A leucine on a strand of the DUF1850 domain-containing protein from Nonomuraea lies at the heart of this binding site. In the starting design, a 93-residue minibinder, side chains gather around that leucine while a loop hydrogen bonds to its backbone.

The target sequence: MAALGTGGDAGRPTVNGLPVVAGTFSIAYVHSVYRAPSAEVFTVEGTRFTMRAVVSLSGGVLDYYALEGERARLPGGAYVLRPAEPATYEELTLLATPIGRRTLVSGGRCLPLYPERGAREVRLALALAQPAPGVPCPGVFAALQPVLLLEHPVQPR

The starting binder: MTRDEEIKEALIEAVENSDAEVTDEVDADPLQAVVRREDRQVLVNFSDGVVSVALVGSNRVLGRFSYEEAAEKYGLDEEALEALFELVREAAR

All structures and outcomes here are computed rather than measured, reflecting how a prediction model rates each variant's interface. Each step alters the working design, the best binder so far, and is compared with it.

## Step 1: N45→Q

Binder N45, on the third strand, rests against that central leucine, target L95. Lengthening it to glutamine is predicted to destabilize the complex severely. The model cannot place this variant reliably, so there are no new contacts to inspect. Both residues carry an amide, which suggests that the extra length is the problem. N45 stays.

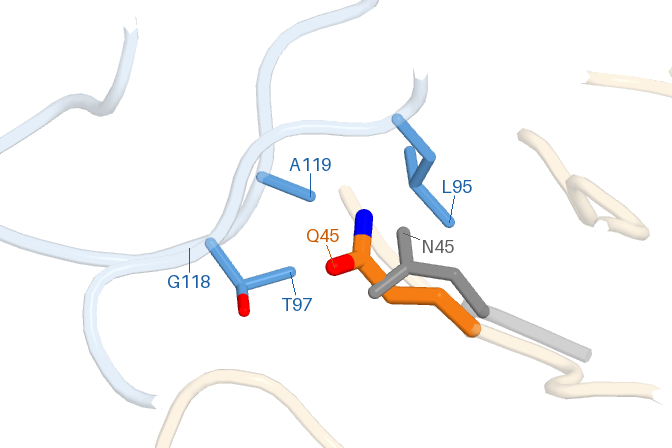
Binder N45→Q, with the old side chain in gray, the new one in orange, and target L95, T97, G118 and A119 in blue. Only one of the repeated predictions is pictured each time, with dashes for its possible hydrogen bonds; a bond that most other predictions lack is treated as absent in the text.

## Step 2: S58→A

Binder S58 sits in a loop, just brushing target E40, Y65, L94 and R102. Alanine in its place is predicted to destabilize the complex, and the binder's position becomes uncertain. Serine, which is retained, may use its hydroxyl to support the loop's shape or suit the partly polar surroundings.

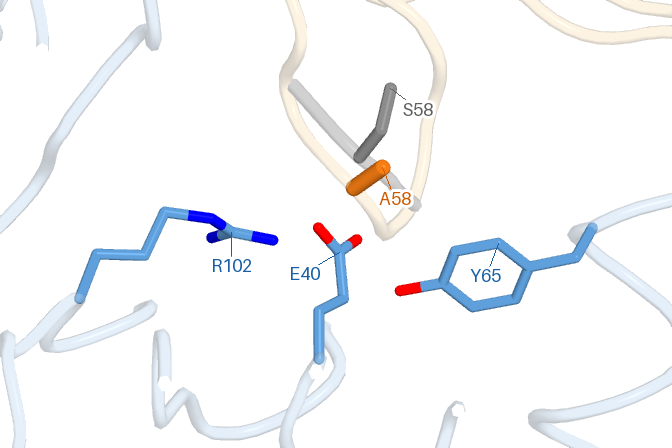
Binder S58→A near target E40, Y65 and R102.

## Step 3: D29→I and N59→L

Two polar loop residues become hydrophobic. Binder D29 forms a salt bridge with target R117 and a hydrogen bond to the backbone of G118. Binder N59 lies against target L95 and R102, bonding to the L95 backbone through both its own backbone and its side chain.

The pair is predicted to destabilize the complex sharply and is discarded. No dependable bound structure emerges. Losing those polar contacts is a plausible cause, but the cost cannot be assigned to either change.

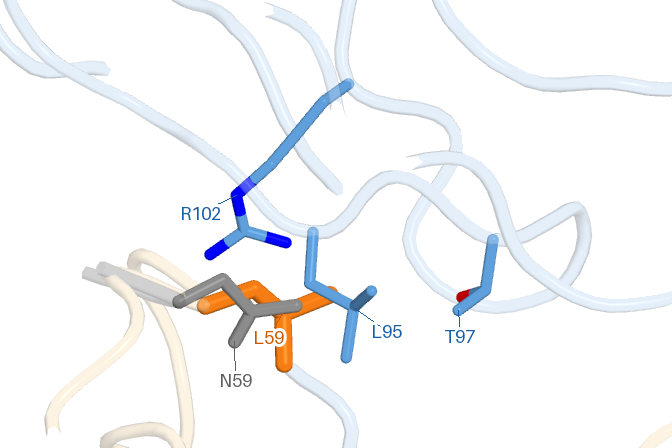
Binder N59→L beside target L95, T97 and R102.

## Step 4: N59→Q

This time binder N59 changes alone, putting a longer amide where it meets target L95 and R102. The prediction is a less stable complex, again with no clear placement of the binder. Glutamine may hold its polar tip where it finds no good partner. The working design keeps asparagine.

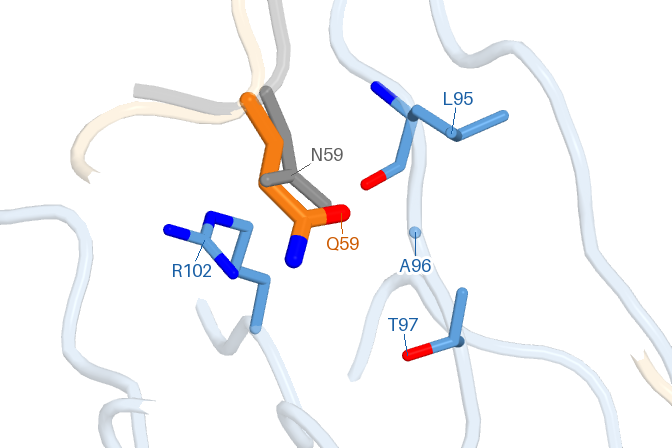
Binder N59→Q with target L95, A96, T97 and R102.

## Step 5: S52→V

On the fourth strand, binder S52 hydrogen bonds to target E121. Swapping it for valine is predicted to stabilize the complex, and V52 joins the working design.

Valine gives up the hydrogen bond and nestles against E121, while binder L43 loses contact with target L95 and binder V61 with E121. Branching close to the backbone makes valine a good strand former, and this, with its nonpolar surface, may outweigh a bond for which water competes.

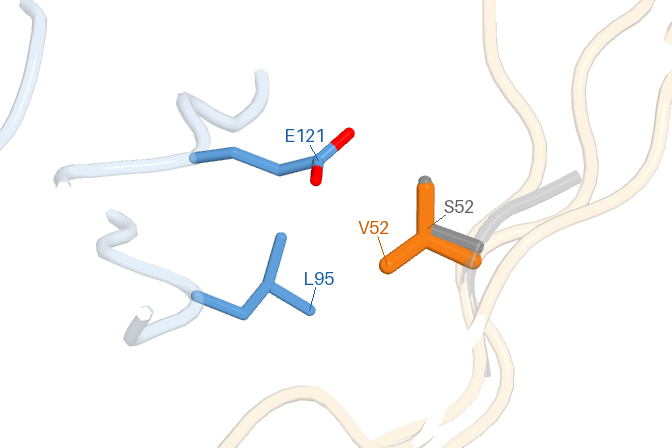
Binder S52→V next to target L95 and E121.

## Step 6: V56→P

Binder V56, a loop residue touching target Y64, becomes proline. This is predicted to stabilize the complex and is carried forward. Proline still touches Y64, although a hydrogen bond from the backbone of binder S58 to target R102 disappears. Since proline's ring restricts the backbone, the gain may come from holding the loop near its bound shape.

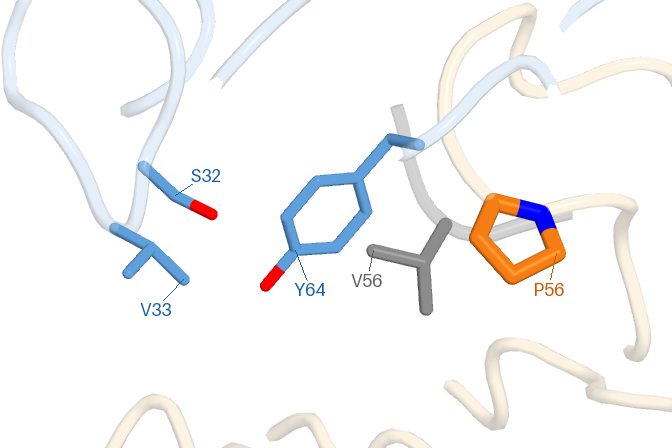
Binder V56→P with target S32, V33 and Y64.

## Step 7: L31→P and N59→F

Proline replaces binder L31, a second-strand residue with no lasting target contact, and phenylalanine replaces N59 against target L95 and R102. Predicted stability is about the same, so the pair is not adopted.

P31 also stays clear of the target. F59 loses the side-chain hydrogen bond but preserves the backbone bond and the packing. Elsewhere, binder A28 meets target I99, and binder D29 loses its bond to G118. These shifts may roughly cancel.

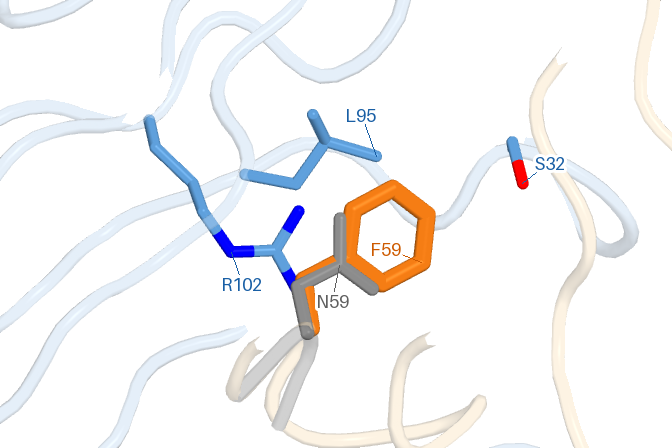
Binder N59→F among target S32, L95 and R102.

## Step 8: N59→F

Here phenylalanine alone replaces binder N59, the neighbor of target L95 and R102. The complex is predicted to be neither stabilized nor destabilized, leaving the working design as it is. F59 again touches both residues and keeps the backbone bond to L95. Its flat ring may pack well enough to repay the lost side-chain bond, as a flexible glutamine might not.

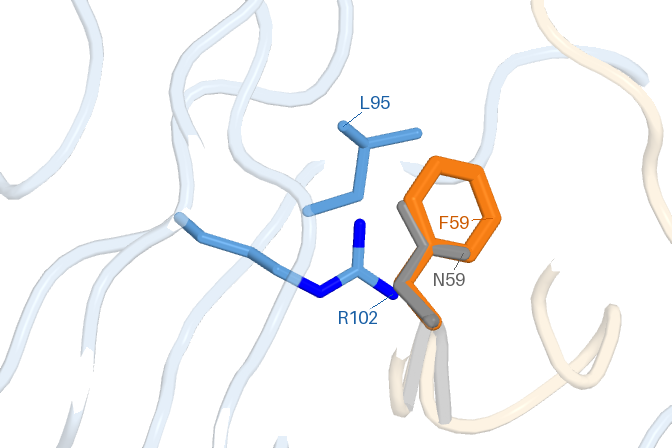
Binder N59→F alongside target L95 and R102.

## Step 9: R60→H

Binder R60, next along the loop, leans on target L92. Histidine here is predicted to destabilize the complex, so arginine remains.

Yet H60 touches target E40, L92 and L94 and hydrogen bonds to E40, while binder S58 gains contact with Y65 and a backbone bond to R102. These additions do not explain the loss, though shielding the charged E40 from water could cost more than they return.

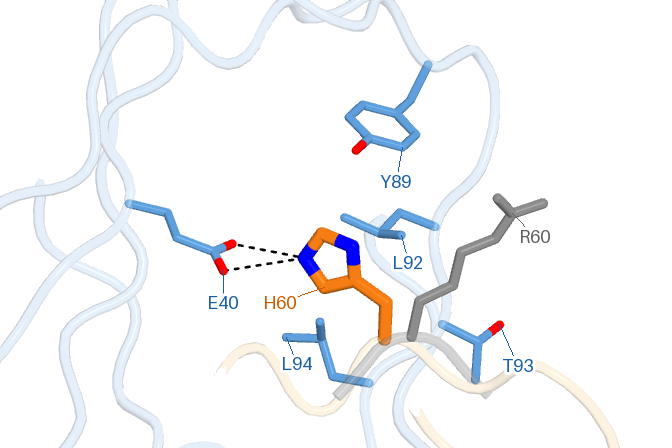
Binder R60→H with target E40, Y89, L92, T93 and L94.

## Step 10: N59→F and A70→M

The change at binder N59, beside target L95 and R102, now comes with methionine for A70, which lies on the second helix without any consistent target contact. Together they are predicted to stabilize the complex, and both enter the working design.

F59 makes the same contacts as before, M70 does not engage the target, and binder P56 loses contact with Y64. Because F59 alone is neutral, the difference points to M70, acting by itself or with F59. The contacts offer no explanation, but better packing within the binder is one possibility.

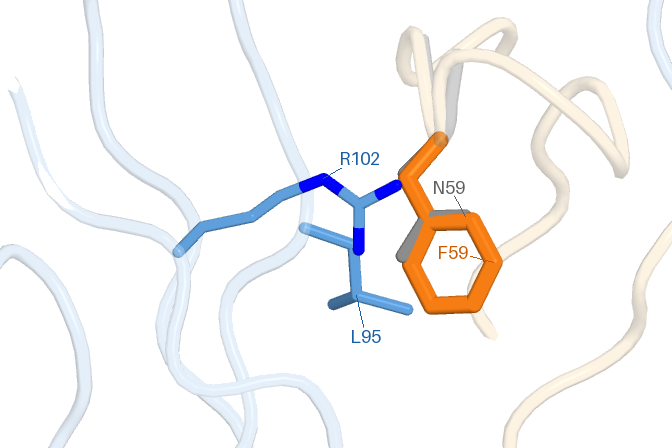
Binder N59→F shown with target L95 and R102.

## Step 11: Q32→E

Binder Q32, on the second strand, grazes target L95 and T97. Making it glutamate is predicted to destabilize the complex, and the change is dropped. E32 makes the same faint contacts, and binder D24 gains a hydrogen bond to target S32. The side chain's shape hardly changes, so the likely problem is a negative charge near the nonpolar L95.

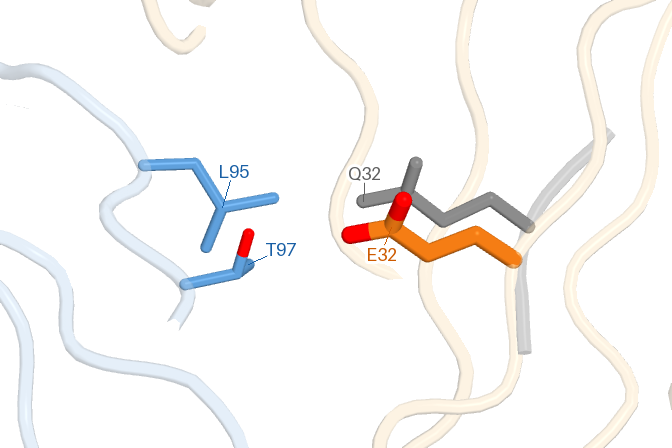
Binder Q32→E near target L95 and T97.

## Step 12: S58→Y

Tyrosine replaces binder S58, which only skims target E40, Y65, L94 and R102. A large destabilization is predicted, so serine stays. The ring reaches target M51 and Y65, and binder V26 picks up contact with I99. Accommodating that bulk may strain the loop that runs along the target's strand.

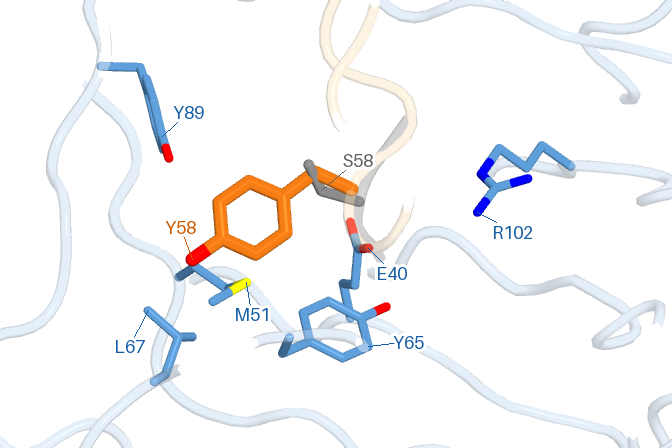
Binder S58→Y surrounded by target E40, M51, Y65, L67, Y89 and R102.

## Step 13: E38→D and Q41→S

Two binder side chains shrink: E38, in a loop with no regular target contact, and Q41, on the third strand and now only glancing off target Y64. Predicted stability holds steady, and neither change is kept. Neither new residue maintains contact with the target, suggesting that this fringe contributes little.

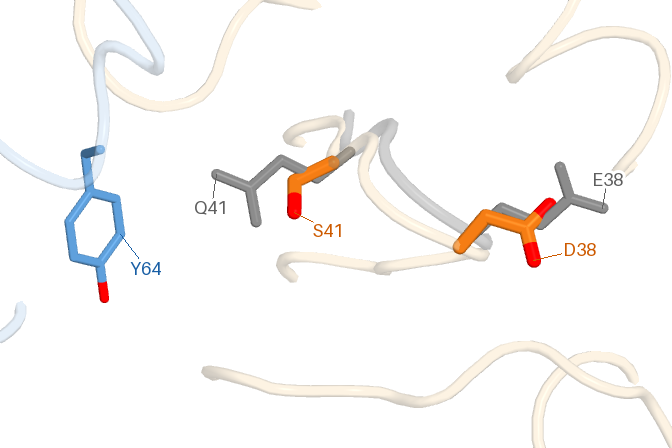
Binder Q41→S and E38→D, with target Y64.

## Step 14: P30→A and S58→M

Binder P30, in a loop against target T97 and G118, becomes alanine. S58, with its light touch on target E40, Y65, L94 and R102, becomes methionine. The combination is predicted to destabilize the complex and is set aside.

M58 reaches target E40, F42, Y89 and L92, and binder V34 and R36 engage Y64. However, A30 loses proline's contacts, and binder D29 no longer bonds to G118. Either loosening this loop or enlarging position 58 could be responsible.

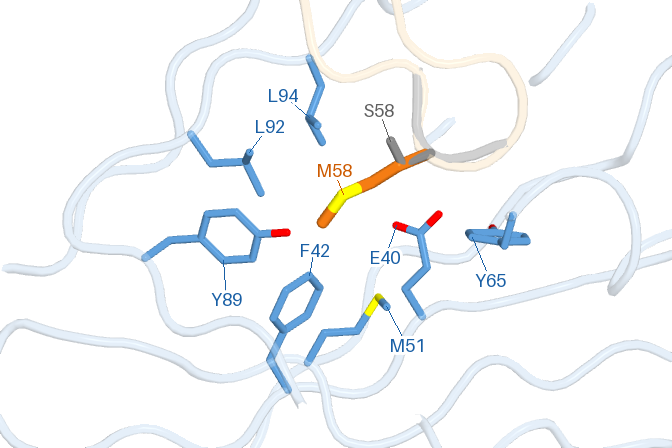
Binder S58→M amid target E40, F42, M51, Y65, Y89, L92 and L94.

## Step 15: R40→G and V50→I

Glycine and isoleucine replace binder R40 and V50, on the third and fourth strands, neither in sustained contact with the target. The model predicts a destabilized complex, so both are rejected.

The new residues also stay off the interface, but binder P30 leaves target T97 and G118, and D29 loses its G118 bond. Binder D29 now touches target I99, and E25 touches V33. A flexible glycine or a larger isoleucine may shift the sheet and the loop with it.

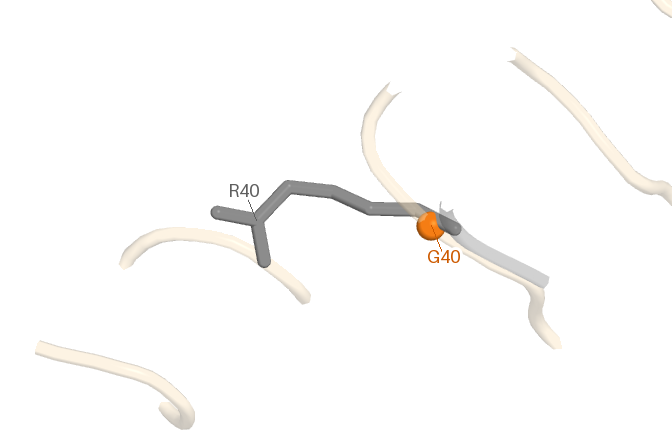
Binder R40→G, with no target residue near enough to appear.

## Step 16: V88→L

Binder V88, on the third helix, has no persistent contact with the target. Changing it to leucine leaves predicted stability essentially unchanged, and valine is retained. Leucine finds no target partner either, so this mild swap probably leaves the interface undisturbed.

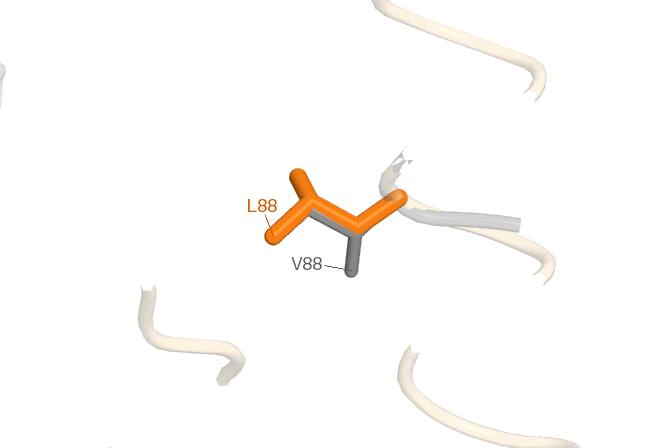
Binder V88→L, with no target residue close enough to show.

## What this target wants

The best design is the one from step 10, carrying S52→V, V56→P, N59→F and A70→M. It is predicted to form a much more stable complex than the starting binder, with a confidently modelled interface.

The final binder: MTRDEEIKEALIEAVENSDAEVTDEVDADPLQAVVRREDRQVLVNFSDGVVVVALPGSFRVLGRFSYEEMAEKYGLDEEALEALFELVREAAR

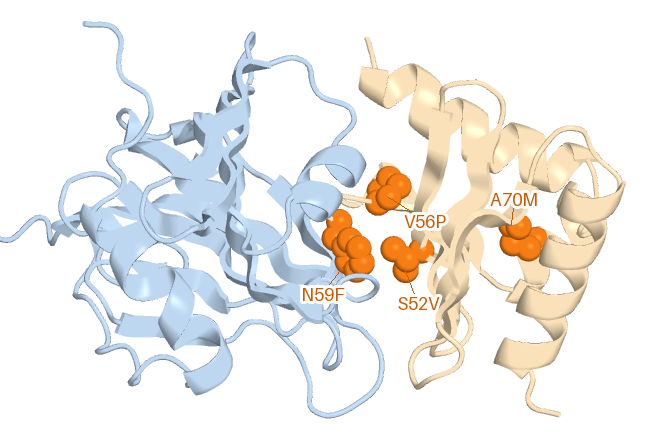
The final complex, with the target in pale blue, the binder in pale orange, and side chains that differ from the start as orange spheres.

The predictions favor a loop that pairs with the target's strand, backbone to backbone: binder F59 with target L95, and V61 with T93. Binder N45, V52, F59 and V61 cluster around L95, R60 rests on L92, and the G57 backbone bonds to R102. Farther out, binder R64 forms a salt bridge with target E121, D24 touches V33, and D29 and P30 hold the patch at T97 and G118.

The favored side chains are a short amide at binder position 45, a small branched hydrophobe at 52, proline at 56, serine at 58 and arginine over histidine at 60. Position 59 accepts asparagine or phenylalanine, with a predicted gain when phenylalanine comes with M70.

The same predictions argue against glutamine at 45 or 59, negative charge at 32, bulk at 58, and changes that pull D29 and P30 off the target. Extra contacts alone are a poor guide, since several variants add them and are still predicted to destabilize the complex.